# Tuning a minibinder against a Streptomyces NUDIX hydrolase

The target is a NUDIX hydrolase from Streptomyces sp. NA04227: MPHAALGVGIIVTDEDGRILLGRHRSGVHELPGGKVENESVAAAVVRELAEETGLLAVPEDVEILAMLLDGVGGVTRVTMAARVHHHTGRPFAAEPHLVAHWSWHSPDSLPDPLFVPSGQVLTTWRPDLPIDHPPAYVYPLAHTVTA

The starting binder has 94 residues: MRLRLLDDLDETQREIAEAIFARIRRFAKEQGLEITGVYIYSSRHPGDPDRTAAFIRIRLRVADAASRRILSEILLKVMDEMKAEGELVPIEDD

Here is the predicted structure of the unmutated complex.
């Protein structure tokens, strides 16, 4: 039986439409997120957001936009692209040894480099975002069933 | 409704995608959600075969907010079910 690692990437915006990104110790910026453990996916989104940033949300505010199925680093992964529609609190670096700083970034001035899966999640939400990640191809099989 | 994939997904990716789609079909039927198609976007660059991804997006007959919420709930259930059955596991990093 094949298996894949399961993770989430979490899009949170402020009132101005800025996107929450953290500066990982490796120097790249990334969305909040992580692996799904012994829990539901919606619970993992809420848990990861709180653990990493201190922001509070409820599972009812989690919307799954799409899924990424990838093989980065030789690992088959499923990443759920999630939007959290409402949150409370102000972000802080709750795990500073991994992500030293969380900040709000304008869609017009996103930091570079981004962690590749974070960029792919963001362009799922807003395809016009100016993010340099491997290009997507639209495979023609879907066009025969979607007018 | 049937999942259609291009042939350049590797075997593991294809098997996981098919497992996902079978569950989406079942739950959509149970919820009365009409799915008209599947968009699959591959991010595999021809010059970099070690970097692959497939974005799976579901097209609905009626794409209103209520239907999108039901689809989101279905996707959450699919992932939770696959995780419970051992098809999705935590990423190993110690």
């Amino acid at each position: 039986m094949p298996h894949a690692a399961l993770g989430v990437g979490i899009i949170v915006t402020d009132e101005d439409g800025r996107i929450l990104l953290g500066r990982h110790r490796s120097g790249v910026h990334e969305l909040p997120g992580g692996k799904v453990e012994n829990e539901s996916v919606a619970a993992a989104v809420v848990r990861e957001l709180a653990e990493e940033t201190g922001l509070l949300a409820v599972p009812e505010d989690v919307e799954i936009l799409a899924m990424l199925l990838d093989g980065v680093g030789g690992v088959t992964r499923v990443t759920m692209a999630a939007r959290v529609h409402h949150h409370t609190g102000r972000p802080f670096a709750a795990e500073p040894h991994l992500v030293a700083h969380w900040s709000w970034h304008s869609p017009d001035s996103l930091p570079d480099p981004l962690f590749v899966p974070s960029g792919q999640v963001l362009t799922t939400w807003r395809p016009d975002l100016p993010i340099d990640h491997p290009p997507a191809y639209v495979y023609p099989l879907a066009h025969t069933v979607t007018a | 409704m049937r999942l259609r994939l291009l042939d350049d997904l590797d075997e593991t990716q294809r098997e996981i995608a098919e497992a996902i789609f079978a569950r989406i079909r079942r739950f959509a039927k149970e919820q009365g959600l009409e799915i008209t198609g599947v968009y699959i976007y591959s991010s595999r660059h021809p010059g970099d075969p070690d970097r692959t991804a497939a974005f799976i997006r579901i097209r609905l007959r009626v794409a209103d907010a209520a239907s999108r919420r039901i689809l989101s709930e279905i996707l959450l259930k699919v992932m939770d079910e696959m995780k419970a059955e051992g098809e999705l596991v935590p990423i190993e990093d110690d």

The binder lays a strand along target Met67 to Leu69 and a helix across target Val41, Ile64 and Met80, while its tail follows the target's N-terminus. All structures and binding changes here are computed, not measured. Each mutant is built on and compared with the best design so far, the incumbent.

## The tail and periphery

The first mutant changes binder arginine 4 to glutamate and aspartate 93 to tyrosine. Arg4 has no steady contact, and Asp93 forms a salt bridge with target Lys35. The pair seems to leave predicted affinity intact and is not kept. Tyr93 rests on target Val75, perhaps offsetting the lost bridge, while Glu4 grazes target Tyr139.

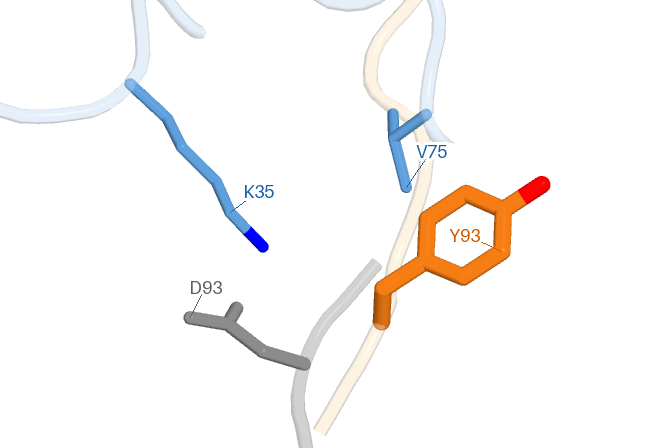
Aspartate 93 to tyrosine beside target Lys35 and Val75, with the old side chain gray, the new one orange and the target blue. Dashes in these pictures mark polar contacts in a single prediction; a bond that most other predictions lack is treated as absent in the text.

Binder threonine 36 to valine replaces a residue that only brushes target Val145. The predicted binding verdict is neutral, so the incumbent stays. Valine finds no steady partner, suggesting little is at stake here.

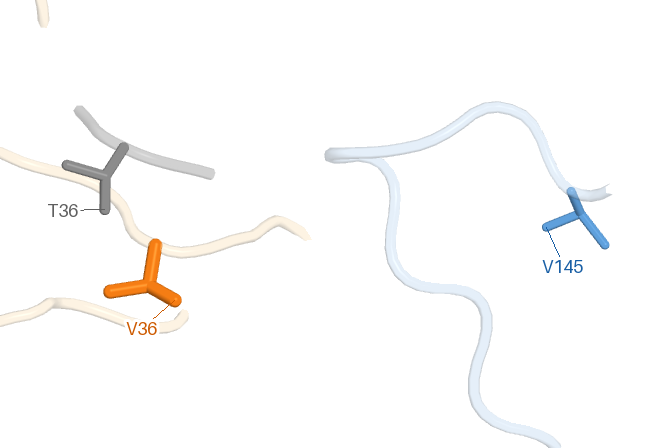
Threonine 36 to valine, with target Val145.

## The central strand and second helix

Next come binder arginine 57 to glutamine and leucine 75 to aspartate. Arg57 grazes target Leu65, and Leu75 packs against target Ile64. In this model, the mutant appears worse at binding and is dropped. The binder shifts, losing a backbone hydrogen bond to target Leu69. Gln57 meets target Ala66 and Thr124, while Asp75 lies against target Ile64 and Met67, where burying a charge is probably costly.

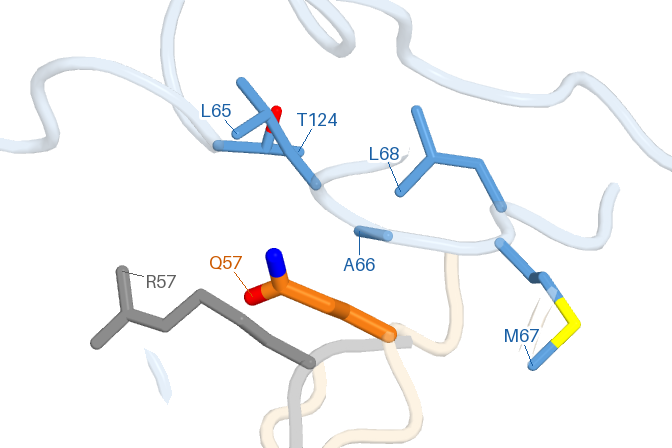
Arginine 57 to glutamine near target Leu65, Ala66 and Thr124, with the old binder laid onto the new pose.

This mutant changes binder arginine 4 to glutamine, glutamate 15 to tryptophan, isoleucine 16 to aspartate and phenylalanine 55 to arginine. Arg4 is free, Glu15 touches target Pro2, Ile16 covers target His3 and Ala4, and Phe55 meets target Leu68 and Gln120. The set seems to diminish predicted affinity sharply and is discarded. No reliable complex emerges. Putting charges at two hydrophobic contacts is a plausible cause, though neither is tested alone.

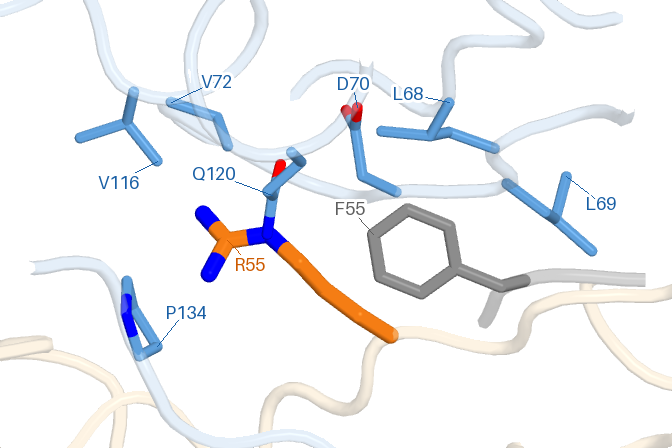
Phenylalanine 55 to arginine, overlaid on the earlier pose near target Leu68, Val116 and Gln120.

Binder leucine 75 to proline revisits the helix contact with target Ile64. The computed verdict is strongly unfavorable, and leucine stays. The model cannot place the binder convincingly. Proline lacks a backbone NH and leucine's reach, so it likely disturbs both the helix and its packing.

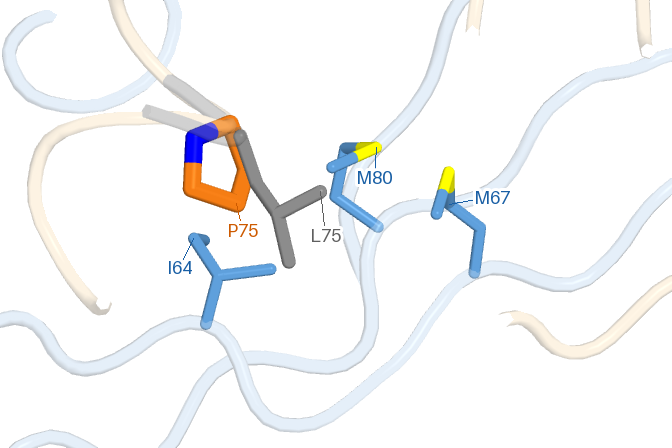
Leucine 75 to proline, overlaid on the earlier pose beside target Ile64, Met67 and Met80.

Now the binder takes isoleucine 20 to leucine, arginine 44 to lysine, alanine 54 to serine and leucine 88 to aspartate. Ile20 touches target Met67, Arg44 has no steady partner, Ala54 pairs with the backbone of target Leu69, and Leu88 covers target Ala4 and Leu6. The modelled binder appears far worse at binding and is rejected. Its placement is uncertain. Asp88, a charge facing nonpolar residues, is my main suspect, but the replacements cannot be separated.

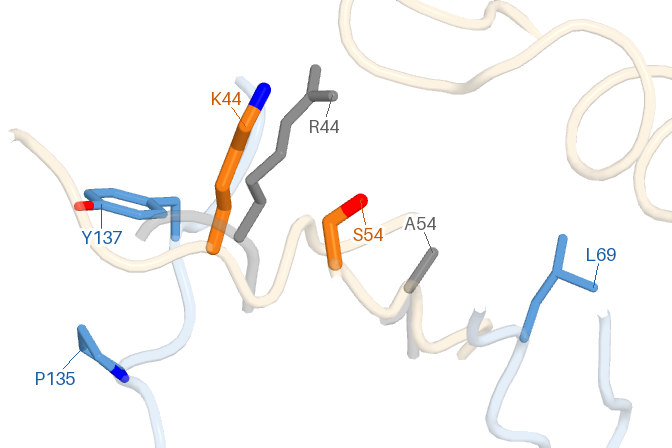
Alanine 54 to serine and arginine 44 to lysine, overlaid on the earlier pose with target Leu69, Pro135 and Tyr137.

Another mutant combines binder leucine 6 to glutamine, alanine 54 to isoleucine, arginine 57 to glutamine and isoleucine 91 to glutamine. Leu6 touches target Tyr139, Ala54 bonds to target Leu69, Arg57 grazes target Leu65, and Ile91 contacts target Ala5 and Lys35. Predicted affinity seems unchanged, so none is kept. Gln6 loses its contact, but Ile54 adds packing on target Leu69, Gln57 bonds to the backbone of target Thr124, and Gln91 reaches target Arg77. Gains and losses may cancel.

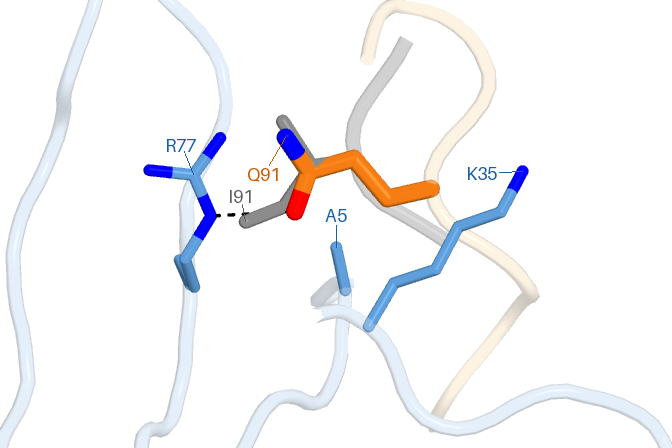
Isoleucine 91 to glutamine, with target Ala5, Lys35 and Arg77.

Binder alanine 54 to phenylalanine comes with aspartate 80 to asparagine. Ala54 pairs with target Leu69, while Asp80 touches target Ser40 and hydrogen-bonds to the backbone of target Val41. The predicted verdict is strongly unfavorable, and both are dropped. No trustworthy pose results. The ring may be too bulky, or the neutral amide may accept that hydrogen bond less well.

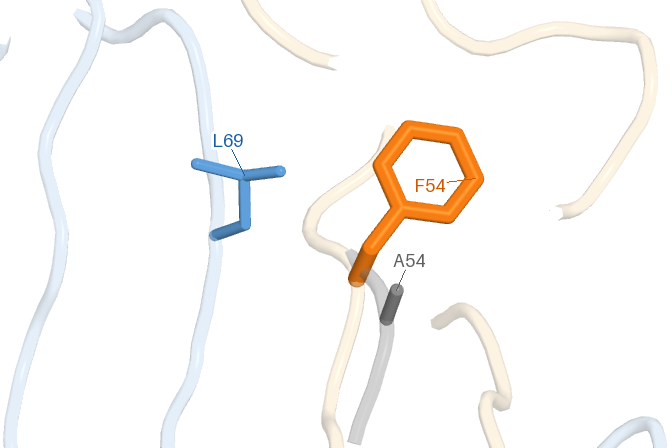
Alanine 54 to phenylalanine, beside target Leu69.

## The target's N-terminus and strand edge

Binder glutamate 87 to tyrosine is paired with leucine 88 to alanine. Glu87 touches target Met1 and pairs with the backbone of target Ala4, while Leu88 covers target Ala4 and Leu6. In this model, the mutant appears better at binding and becomes the incumbent. Tyr87 keeps the backbone bond and spans target Met1 and Pro2, surfaces that plausibly suit a ring, while Ala88 retains only target Leu6. The strand pairing also changes, with binder Ile56 now bonded to target Leu69 instead of Met67, so the gain may not be purely local.

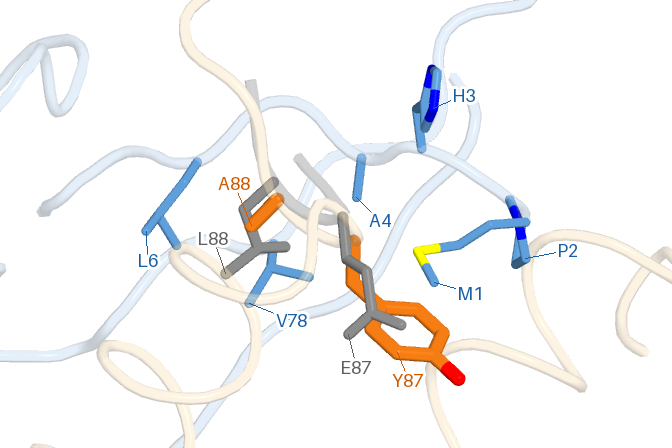
Glutamate 87 to tyrosine and leucine 88 to alanine, with target Met1, Pro2, Ala4 and Leu6.

Binder isoleucine 56 to leucine alters the residue making that bond to target Leu69. It seems to leave predicted affinity intact, and isoleucine stays. Leucine preserves the bond and adds packing on the same residue, suggesting the backbone matters more than the choice of isomer.

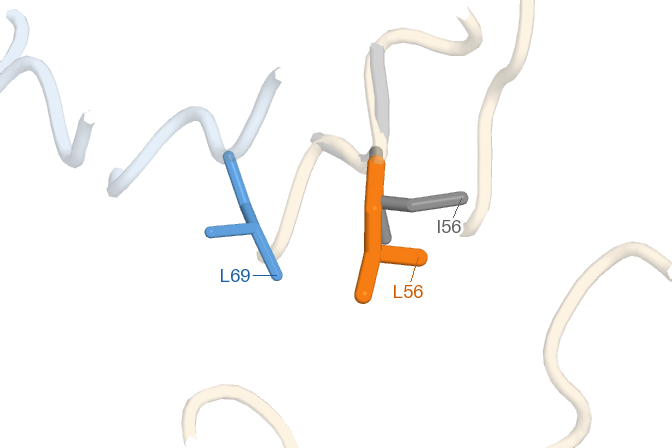
Isoleucine 56 to leucine, with target Leu69.

The next replacements are binder aspartate 50 to glutamate and arginine 68 to phenylalanine. Asp50 skims target Gly71, and Arg68 forms a salt bridge with target Glu63. The computed verdict is strongly unfavorable, leaving the incumbent in place. Glu50 has no steady contact, and Phe68 lies against target Glu63 without balancing its charge, which is the likelier problem.

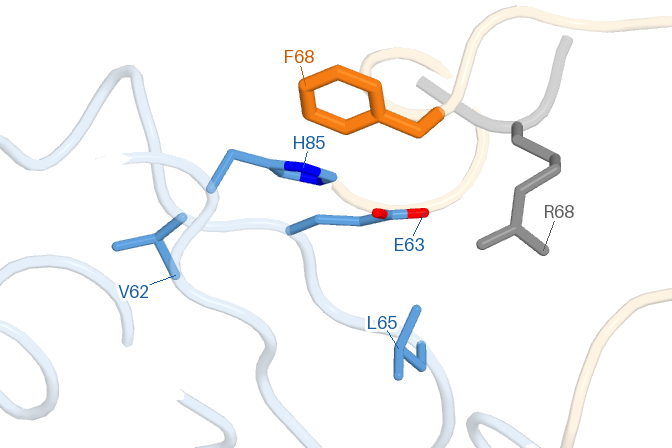
Arginine 68 to phenylalanine, with target Val62, Glu63 and Leu65.

This mutant changes binder arginine 57 to aspartate, arginine 68 to leucine, lysine 83 to histidine and glutamate 85 to valine. Arg57 now lies on target Leu68 and Thr124 and bonds to target Gln120 and Thr123. Arg68 pairs with target Glu63, Lys83 touches target Leu6 and Val36 and bonds to the backbone of target Glu37, and Glu85 grazes target Met1. The modelled binder appears far worse at binding and is discarded. It has no dependable pose, perhaps because several polar anchors go at once.

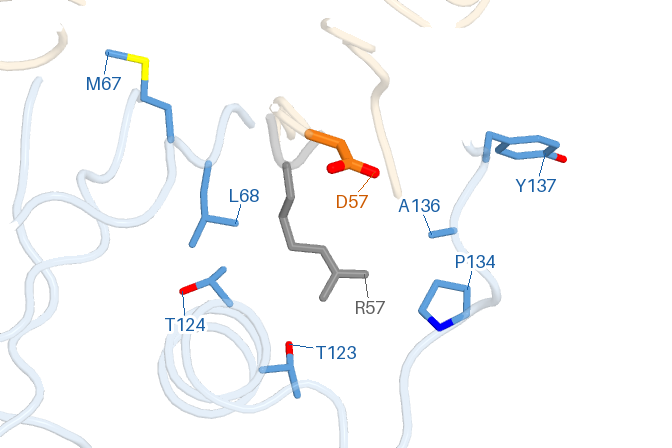
Arginine 57 to aspartate, overlaid on the earlier pose near target Leu68, Thr123 and Thr124.

## Around target Tyr139 and Leu69

Here the binder takes leucine 3 to tyrosine, arginine 4 to asparagine, isoleucine 35 to methionine and tyrosine 39 to tryptophan. Only Tyr39 has a steady contact, with target Val138. The combination seems to leave predicted affinity intact and is not kept. Asn4 reaches target Tyr139 and Trp39 extends to target Pro140, but these outlying contacts apparently add little.

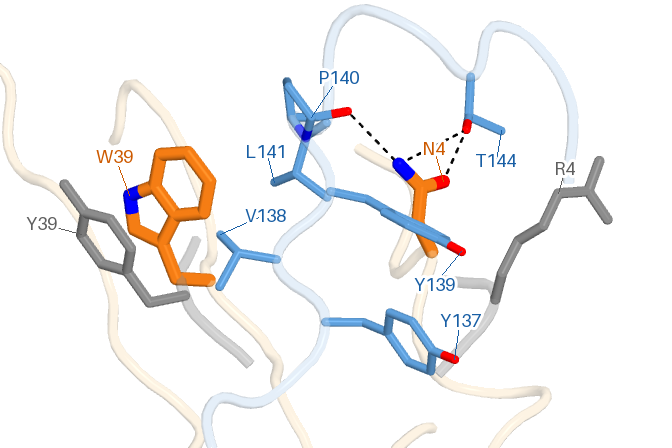
Tyrosine 39 to tryptophan and arginine 4 to asparagine, with target Val138, Tyr139 and Pro140.

Next are binder leucine 3 to phenylalanine, leucine 9 to phenylalanine, isoleucine 56 to tryptophan and alanine 88 to arginine. Neither leucine has a steady partner, Ile56 bonds to target Leu69, and Ala88 touches target Leu6. The predicted verdict is unfavorable, so the incumbent stays. Phe3 reaches target Tyr139, Phe9 meets target Leu69, Trp56 keeps its backbone bond, and Arg88 bonds to the backbones of target Val36 and Glu37. These added contacts do not explain the decline.

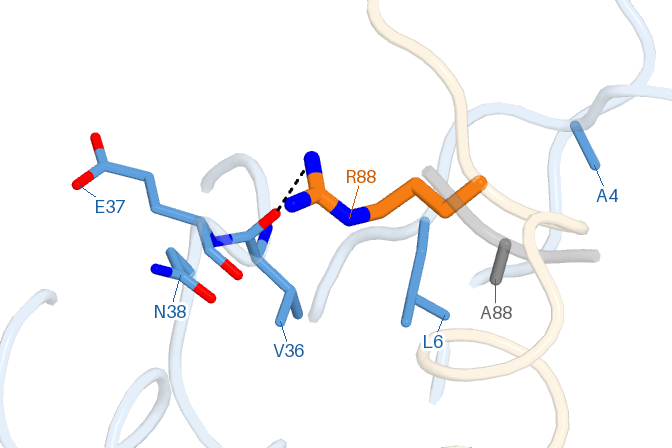
Alanine 88 to arginine, with target Leu6, Val36 and Glu37.

## The Gln120 helix, Val41 patch and Lys35

Binder arginine 57 to glutamine now comes alone, at the contact with target Leu68, Gln120, Thr123 and Thr124. In this model, the binder appears better at binding, and the replacement is carried forward. Gln57 keeps the packing and the bond to target Thr123, and bonds to the backbone of target Gln120. A shorter, neutral side chain may fit this partly nonpolar spot better. Its earlier appearances came with other replacements and a different incumbent, which could have hidden the benefit.

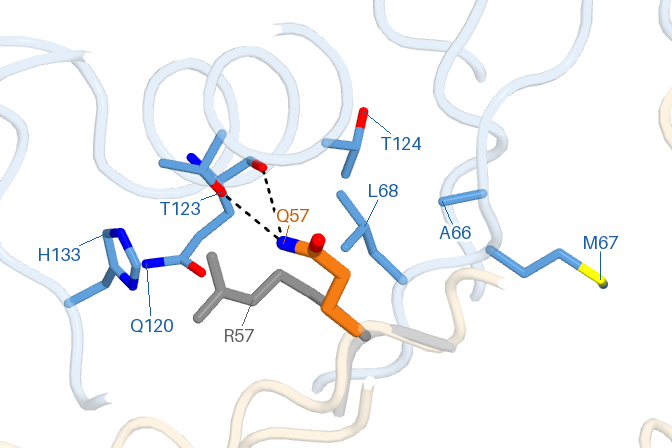
Arginine 57 to glutamine, with target Leu68, Gln120, Thr123 and Thr124.

Binder leucine 3 to isoleucine comes with leucine 76 to isoleucine. Leu3 now touches target Tyr139, and Leu76 covers target Val41 and Ile64. Predicted affinity seems unchanged, and both leucines stay. Ile3 barely reaches its partner and Ile76 retains only target Ile64, so these spots appear to tolerate some change in shape.

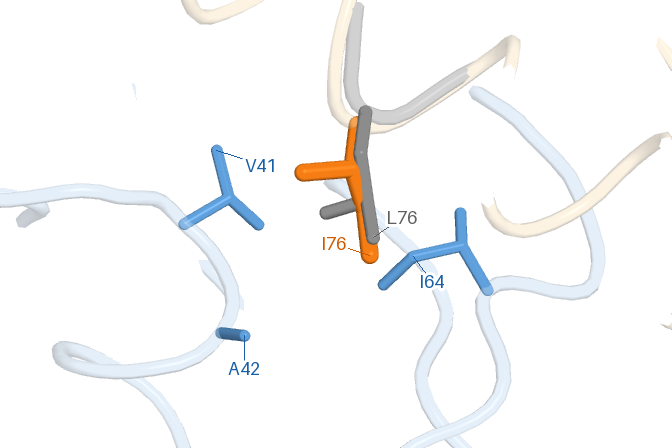
Leucine 76 to isoleucine, with target Val41, Ala42 and Ile64.

This mutant changes binder glutamine 13 to glutamate, alanine 88 to leucine, isoleucine 91 to glutamate and aspartate 94 to leucine. Gln13 skims target Leu69 to Gly71 and Thr76, Ala88 touches target Leu6, Ile91 lies on target Lys35, and Asp94 is free. The computed verdict is favorable, and the mutant becomes the incumbent. Glu13 bonds to the backbone of target Gly71, Leu88 meets target Ala4, Glu91 forms salt bridges with target Lys35 and Arg77, and Leu94 covers target His3 to Ala5. Charge pairing and added packing could both contribute.

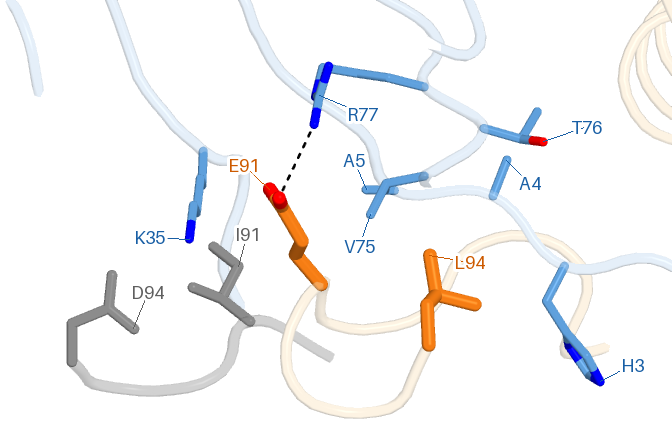
Isoleucine 91 to glutamate and aspartate 94 to leucine near target His3 to Ala5, Lys35 and Arg77, with the old binder laid onto the new pose.

## What this target wants

The best design overall is this one: MRLRLLDDLDETEREIAEAIFARIRRFAKEQGLEITGVYIYSSRHPGDPDRTAAFIQIRLRVADAASRRILSEILLKVMDEMKAEGYLVPEEDL

It has a confidently modelled interface and is predicted to bind far better than the start. It carries Glu13, Gln57, Tyr87, Glu91 and Leu94, with Leu88 restored. Only Gln57 was tested alone.

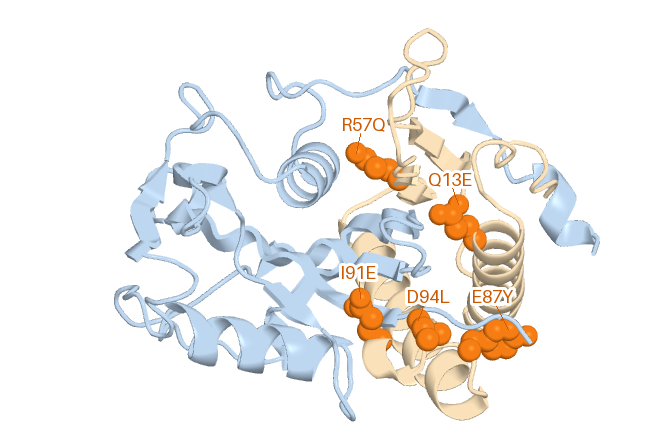
The final complex, with the target pale blue, the binder pale orange and side chains that differ from the start as orange spheres.

The predictions favor backbone pairing along three stretches: binder 56 and 58 with target Leu69 and Met67, binder 38 and 40 with target Tyr139 and Tyr137, and binder 87 and 89 with target Ala4. They also favor a hydrophobic helix face, with binder Leu75, Leu76 and Met79 covering target Val41, Ile64 and Met80.

Binder position 57 does best with a neutral amide facing target Gln120 and Thr123. The favored tail combines a ring at 87 over target Met1 and Pro2, an acid at 91 by target Lys35 and Arg77, and leucine at 94.

The clearest thing to avoid is proline at binder 75. With less certainty, because they came in groups, the predictions disfavor aspartate at 16, 75 or 88, arginine at 55, and hydrophobic replacements for Arg68, although its salt bridge is not among the final contacts. Extra contacts at the rim bring little predicted benefit.